Side-chain swaps in a minibinder against a diguanylate cyclase

The target was a diguanylate cyclase from Oleidesulfovibrio alaskensis.

Target sequence: MAALDLDDFKAVNDVYGHPCGDEVLVHVAHHLASGKRAYDVAARTGGEEFALILPGASAVTARLMVERLLAALRAAPVRCAGTGPLHITFSAGVAVCKGSIPCSAEKLMAFADEALYEAKRAGKNRVMISRKSPGAPYDRSTMVQSQEKQILFSGKE

Starting binder sequence: QESRLFLNLENLEVYLKKKDPGSPEWVLDFRAPGSDDILYRTPPFRNKSDAKFVKEVFKALIERRQ

All structures and all changes in binding described here were predicted by computation, and none was checked by measurement.

The first variant, V57F/A60S, changed two residues in the binder's helix: Val57, which rested on target Ala105, and Ala60, which touched target Met109. It was predicted to destabilize the complex, so the starting design remained the current lead. The variant could not be placed on the target with confidence, leaving no contacts to explain the result or separate the swaps.

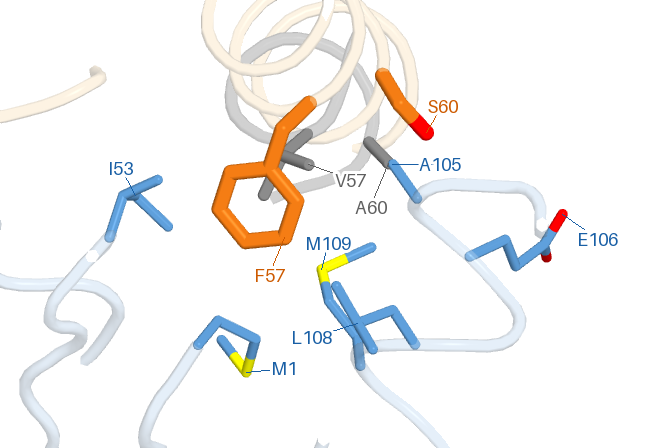
V57F/A60S, with old side chains in gray, new ones in orange and target residues, including Ala105 and Met109, in blue. In every panel, a dashed line is a polar contact in that particular model; a bond that most other predictions lack is treated as absent in the text.

Next came L7I, in a binder loop where Leu7 lay against target Ala43 and shared a backbone hydrogen bond with target Arg44. Predicted binding was about the same, and the swap was not kept. Ile7 held the hydrogen bond but left Ala43, suggesting that this packing mattered little in the starting design.

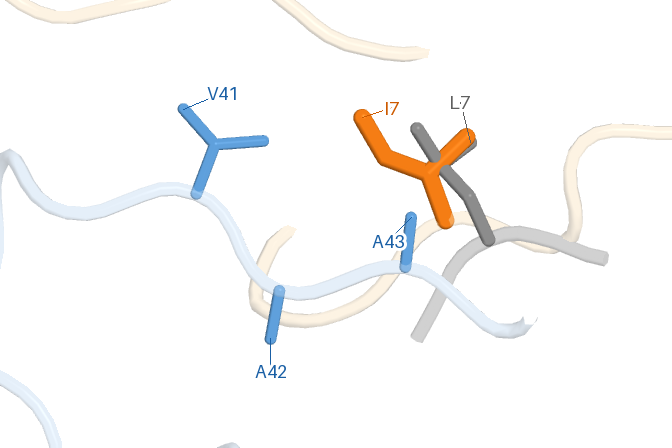
L7I beside target Val41, Ala42 and Ala43.

A60L enlarged the helix alanine that touched only target Met109. This variant was expected to be a stronger binder and became the current lead. Leu60 reached target Ala105 and Glu106 as well as Met109, while binder Thr42 picked up target Val41 and binder Val57 picked up Met109. The longer nonpolar side chain probably covered a part of the target helix that a methyl group could not reach.

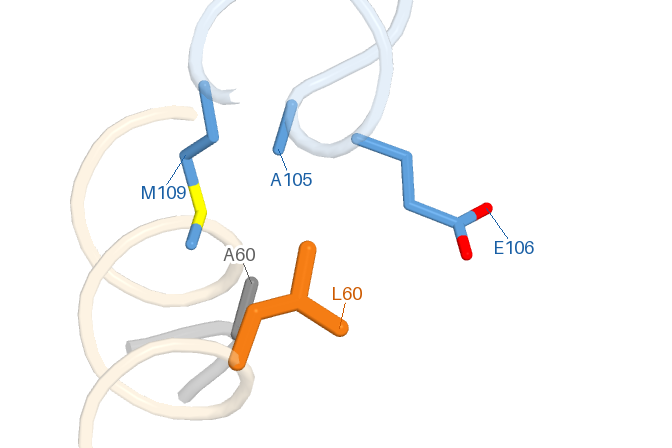
A60L with target Ala105, Glu106 and Met109.

S3N replaced a loop serine near the binder's amino terminus that touched target His30. The variant was roughly level with the current lead by the score and was set aside. Asn3 found no lasting partner, and binder Pro43 left target Ala38, so neither lost contact seems to have contributed much.

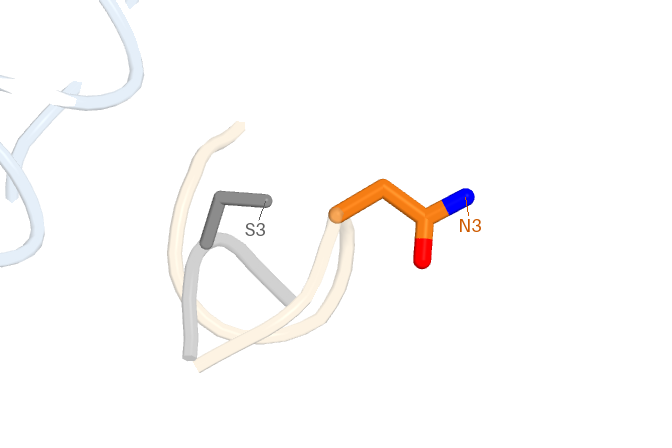
S3N, with the old binder laid onto the new pose and no target residue near enough to draw.

V57I/L61Y returned to the helix, where Val57 touched target Ala105 and Met109, and Leu61 touched target Thr45 and Met109. The pair was predicted to stabilize the complex greatly, and both swaps were carried forward. The old contacts survived, while Ile57 added target Ile53 and Tyr61 added target Met1 and Ala51. The larger side chains probably filled space between the target's helix and strands, though the gain could not be assigned to either alone.

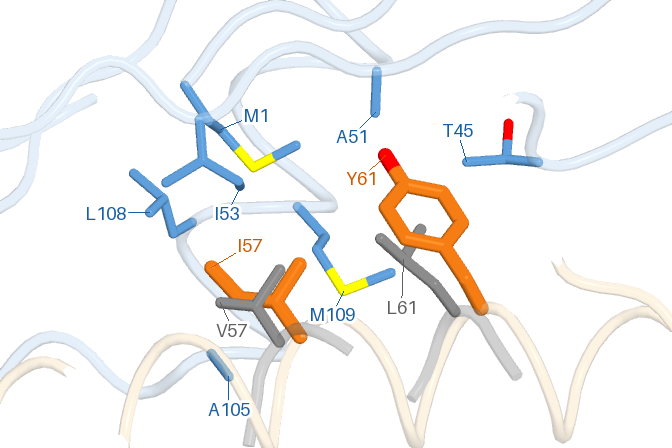
V57I/L61Y among target Met1, Thr45, Ala51, Ile53, Ala105 and Met109.

F6W/L60V altered both loop and helix. Binder Phe6 sat among target Ala29, Ala33, Ala42, Ala43, Arg44 and Phe50, and binder Leu60 spanned target Ala105, Glu106 and Met109. The result was a far poorer predicted binder, which was dropped. Trp6 kept only Ala29 and Arg44, and Val60 lost Ala105. Binder Leu7 and Leu9 also left Ala43, and Leu7 lost its backbone bond to Arg44. Tryptophan may have been too bulky for the pocket, while valine may have been too short for the helix surface.

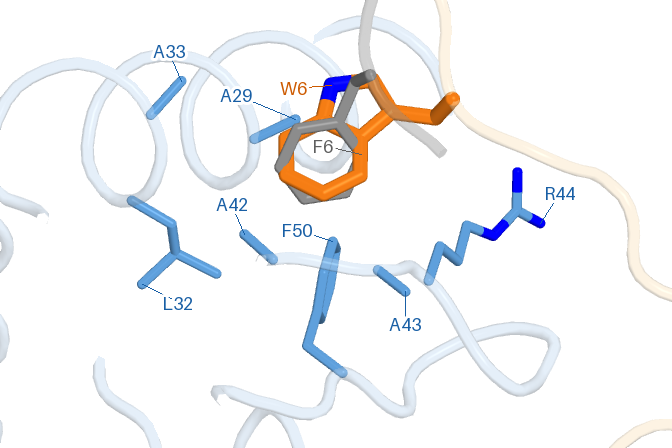
F6W with target Ala29, Ala33, Ala42, Ala43, Arg44 and Phe50.

F6W/F53M paired the same pocket swap with one at helix residue Phe53, which touched target Ser104, Ala105 and Leu108. It was inferior by the score, and the current lead stood. Trp6 touched only target Ala29, and Met53 gave up Leu108. The repeated loss of pocket contacts suggested a poor fit for tryptophan, although neither variant tested it alone.

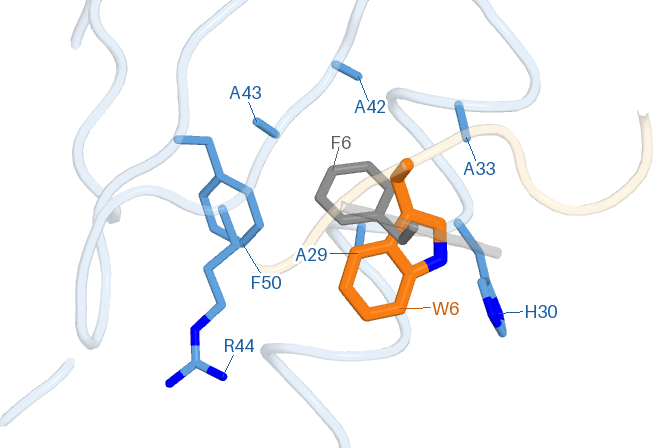
F6W near target Ala29, His30, Ala33, Arg44 and Phe50.

In F6Y/P43F, the pocket phenylalanine gained a hydroxyl, and a binder loop proline lying on target Ala38 and Tyr39 became aromatic. This variant was expected to be a weaker binder and was not adopted. Phe43 kept the proline's partners, but Tyr6 retained only target Ala29 and Arg44. The binder shifted: its Leu7 gained a backbone bond to target Ala42, its Glu56 met target Ala105, and its Thr42 left target Val41. A largely nonpolar pocket may disfavor a hydroxyl, though removing the proline could also have moved the binder.

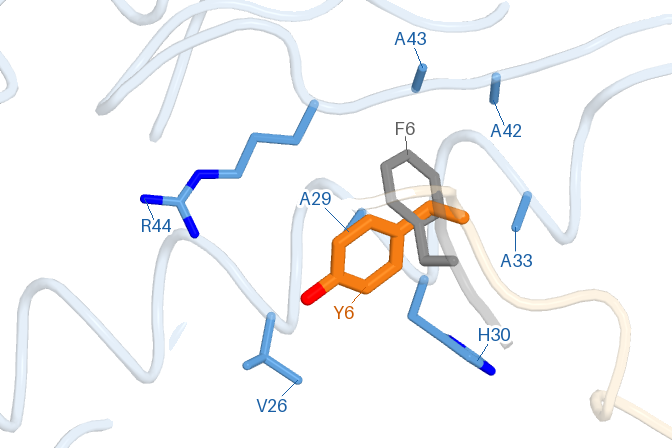
F6Y near target Val26, Ala29, Ala33 and Arg44.

L7V/Y61L shortened Leu7, with its packing on target Ala43 and backbone bond to Arg44, and reverted Tyr61, which touched target Met1, Thr45, Ala51 and Met109. The swaps were predicted to destabilize the complex and were discarded. Val7 merely grazed Arg44, Leu61 lost Met1 and Ala51, and binder Phe6 left target Ala33. Contacts thinned in both loop and helix, so either swap could have been responsible.

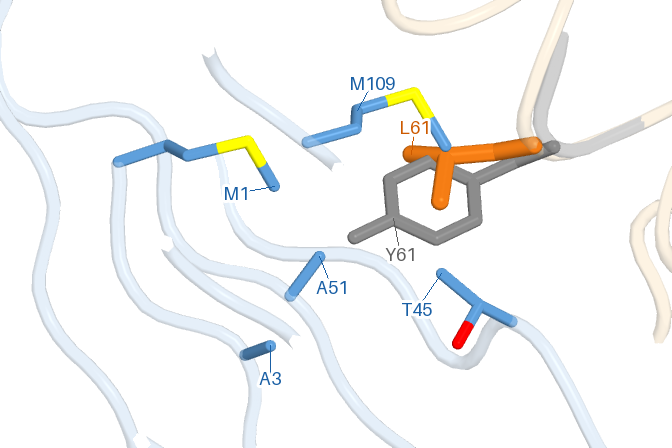
Y61L with target Met1, Ala3, Thr45, Ala51 and Met109.

I57M/R65N stayed within the helix. Ile57 touched target Ile53, Ala105 and Met109, while Arg65 lay along target Thr45 and Gly46 and hydrogen-bonded to the Thr45 backbone. A poorer predicted binder resulted, leaving the current lead in place. Asn65 kept the hydrogen bond but not the packing. Met57 added target Met1 as binder Tyr61 lost it, and binder Glu56 gained Ala105. Methionine may simply have taken over a neighbor's contact, while asparagine covered less surface than arginine.

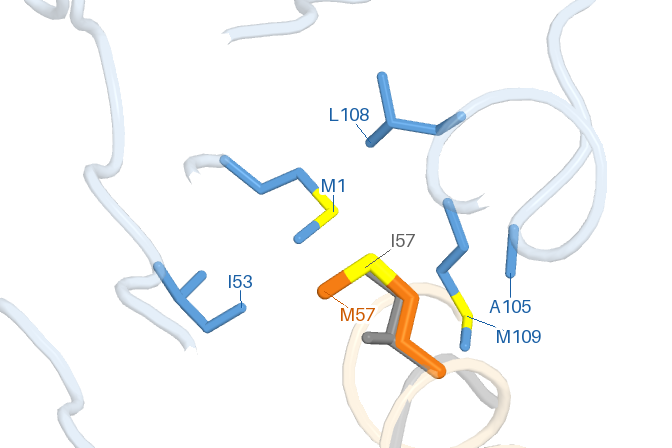
I57M among target Met1, Ile53, Ala105, Leu108 and Met109.

L7I was then tried on the current lead, where Leu7 still touched target Ala43 and bonded to the Arg44 backbone. This time it was inferior by the score, and leucine stayed. Ile7 preserved both interactions and added a backbone bond to target Ala42, so the contacts did not explain the decline. A swap that is neutral in one design need not be neutral in its descendants.

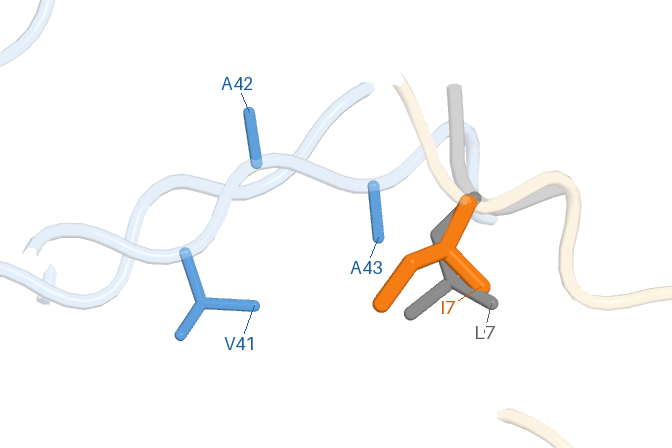
L7I alongside target Val41, Ala42 and Ala43.

L9A/L60M trimmed loop residue Leu9, which touched target Ala43 and Thr45 and bonded to the Arg44 backbone, and replaced Leu60 on target Ala105, Glu106 and Met109. The complex was predicted to be about as stable as before, and neither swap was kept. Met60 matched leucine's contacts, whereas Ala9 had no consistent partner. Binder Leu5 took up Ala43 and a backbone bond to Arg44, binder Arg4 met target Ala29, and binder Phe6 left target Ala29, Ala33 and Ala42. The loop apparently rearranged, which may have offset the loss of Leu9.

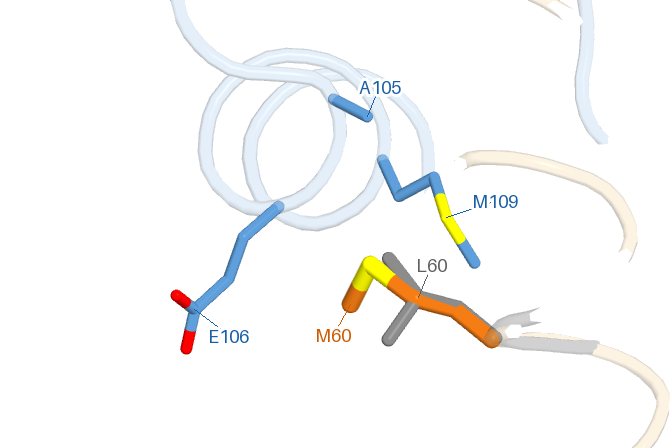
L60M against target Ala105, Glu106 and Met109.

F6D/Y61T removed two binder rings, Phe6 from its pocket and Tyr61 from target Met1, Thr45, Ala51 and Met109. The variant was expected to be a much weaker binder and went no further. Asp6 exchanged the pocket for a salt bridge with target Lys36, Thr61 touched only Thr45, and binder Glu56 gained target Ala105. The new charge pair probably could not repay the loss of so much nonpolar packing.

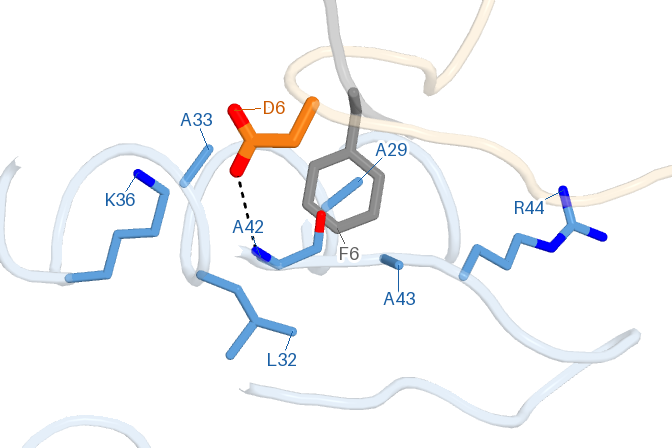
F6D with target Ala29, Ala33, Lys36 and Arg44.

L9F/E56D enlarged Leu9, on target Ala43, Arg44 and Thr45, and shortened helix residue Glu56, which only brushed target Ala105. Together they were predicted to destabilize the complex, so the current lead was unchanged. Asp56 remained marginal. Phe9 kept its packing but lost the backbone bond to Arg44, binder Leu7 lost both Ala43 and its own bond to Arg44, and binder Phe6 left target Phe50. The larger ring may have pushed the loop away from the target strand.

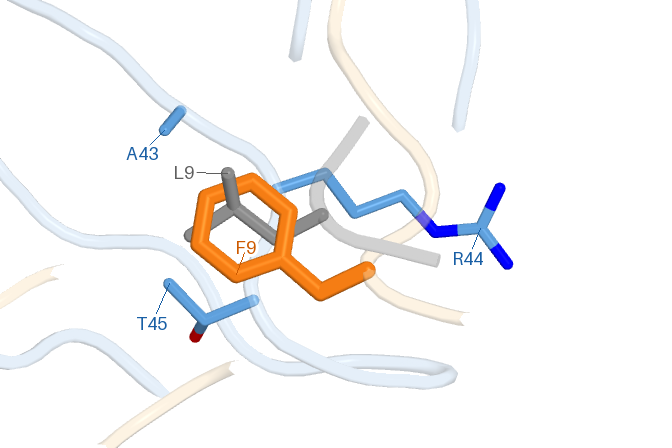
L9F beside target Ala43, Arg44 and Thr45.

F58L/L60H changed helix residues Phe58, which covered target Val41, Ala43 and Ile53, and Leu60, on target Ala105, Glu106 and Met109. It was a poorer predicted binder and was dropped. Leu58 lost Ala43, and His60 kept only Met109. Binder Ser3 gained target Lys36 and Ala38, and binder Leu7 bonded to target Ala42, but binder Thr42 and Arg65 lost packing on target Val41 and Thr45, respectively. A smaller residue and a more polar one likely covered this mostly nonpolar surface less well.

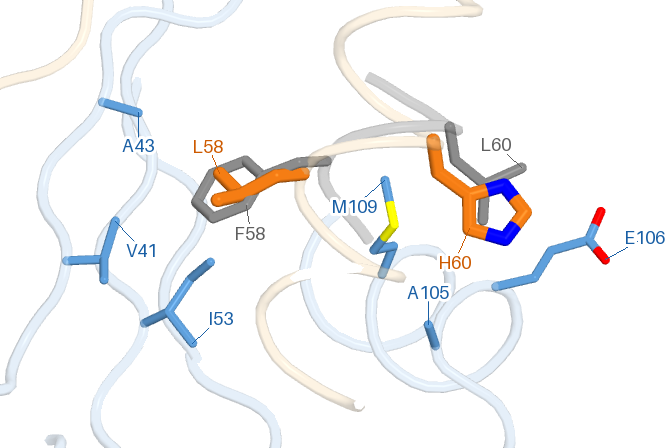
F58L/L60H with target Val41, Ala43, Ile53, Ala105, Glu106 and Met109.

Y15F took the hydroxyl from a binder strand residue that had no persistent contact with the target. The variant was essentially tied by the score and was not retained. Phe15 also stayed clear of the target, presumably the reason the swap mattered so little.

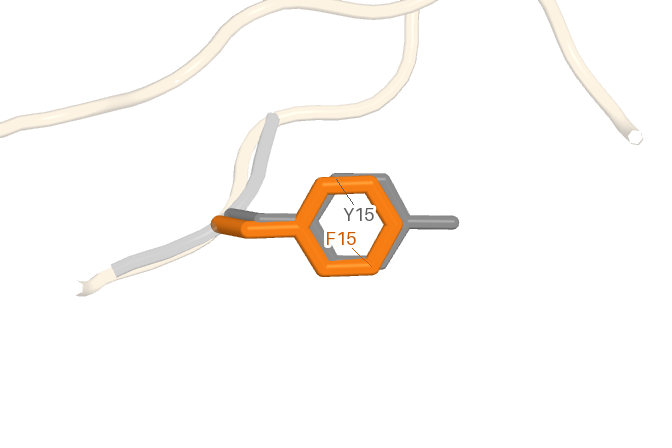
Y15F, with no target residue close enough to draw.

N8D/F53M changed loop residue Asn8, which lightly touched target Arg44, and Phe53, on target Ser104, Ala105 and Leu108. This was a better predicted binder and became the current lead. Asp8 lay against Arg44 and formed a salt bridge with it, while Met53 lost Leu108 and binder Leu9 left target Thr45. Pairing an acid with the arginine was a plausible source of the gain, but neither swap was tested alone.

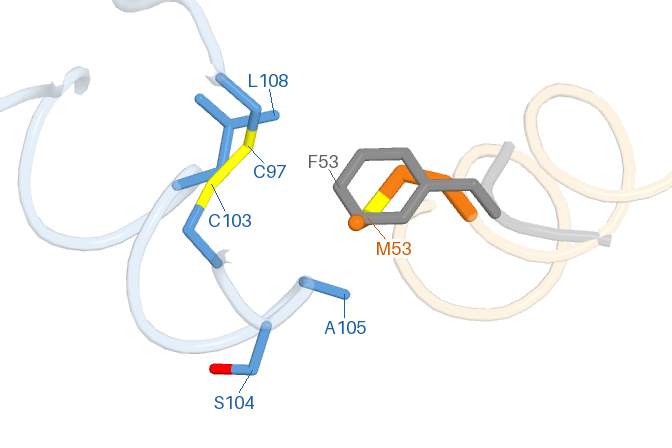
F53M near target Cys97, Cys103, Ser104, Ala105 and Leu108.

L7I/T42P revisited Leu7, on target Ala43 and Arg44, and replaced binder Thr42, a loop residue touching target Val41. The variant was far inferior by the score and was discarded. Ile7 kept its backbone bond but lost Ala43, and Pro42 still touched Val41. Binder Leu9 regained target Thr45, and binder Arg65 moved away from the like charge of target Arg44. These modest changes did not account for so large a drop.

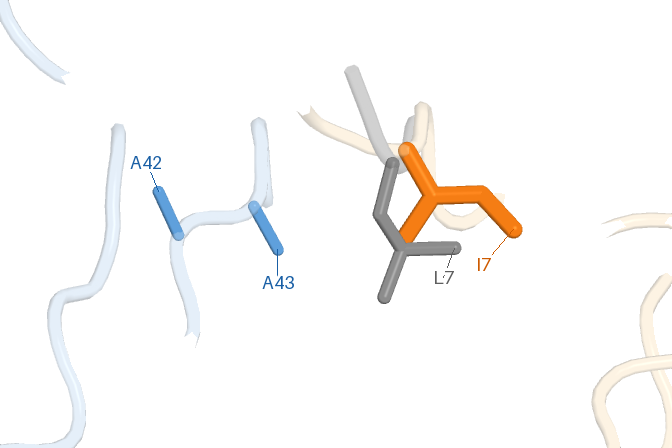
L7I next to target Ala42 and Ala43.

T42P was then made alone, at the same threonine on target Val41. It too was predicted to destabilize the complex greatly and was not kept, showing that the proline sufficed for a large loss. Pro42 retained Val41, binder Leu9 and Arg65 changed as in the previous variant, and binder Asp8 lost its packing on target Arg44. The contacts again explained little. Proline restricts the backbone and lacks an amide hydrogen, so it may have strained the binder's own fold.

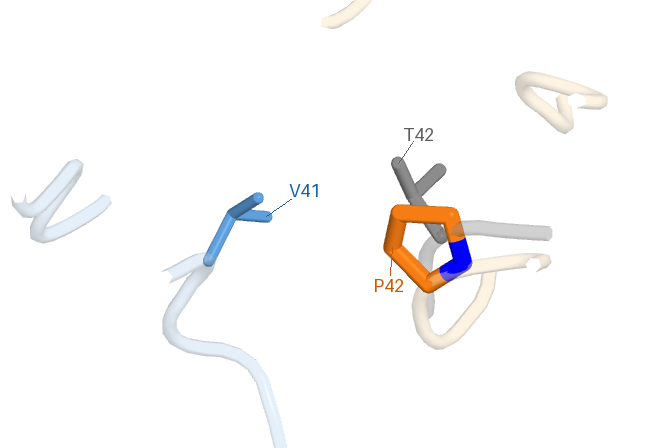
T42P beside target Val41.

The best design overall was A60L/V57I/L61Y/N8D/F53M. It was expected to be a far stronger binder than the starting design, and its interface was modelled with confidence.

Final binder sequence: QESRLFLDLENLEVYLKKKDPGSPEWVLDFRAPGSDDILYRTPPFRNKSDAKMVKEIFKLYIERRQ

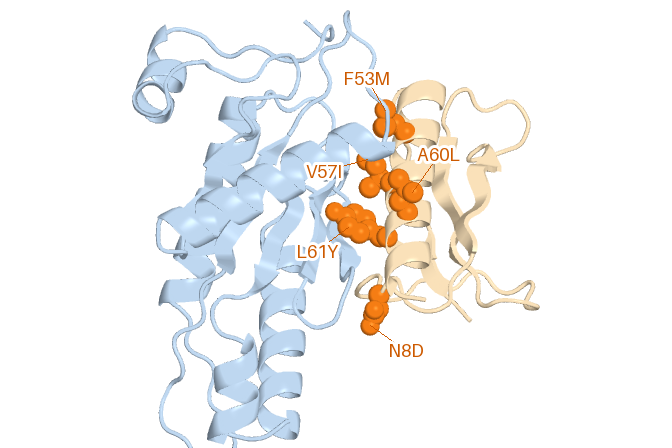
The whole final complex, with the target in pale blue, the binder in pale orange and side chains that differ from the start as orange spheres.

The predictions favored a binder that held this target with both a loop and a helix. In the loop, they favored phenylalanine at position 6, in the pocket around target Ala29, Ala42 and Phe50. Binder Leu7 and Leu9 packed against target Ala43 and made backbone bonds to Arg44, although a variant lacking Leu9 held level with a rearranged loop. An aspartate at position 8 complemented the charge of that arginine.

In the binder's helix, the predictions favored sizable, mostly nonpolar side chains. Leucine at 60, on target Ala105, Glu106 and Met109, was the only gain traced to a single swap, and methionine there appeared tolerable. Isoleucine at 57 and tyrosine at 61 together gave the largest predicted gain, reaching the target's strands. Binder Met53, Val54 and Phe58 completed that face, while binder Arg64 paired with target Asp113 and binder Arg65 lay along target Thr45 and Gly46.

The predictions argued most directly against proline at binder position 42, and isoleucine at 7 never helped. Other warnings came from paired swaps and were less certain: tryptophan, tyrosine or aspartate at 6, valine at 7, phenylalanine at 9, phenylalanine or methionine at 57, and smaller or more polar side chains at 58, 60 and 61.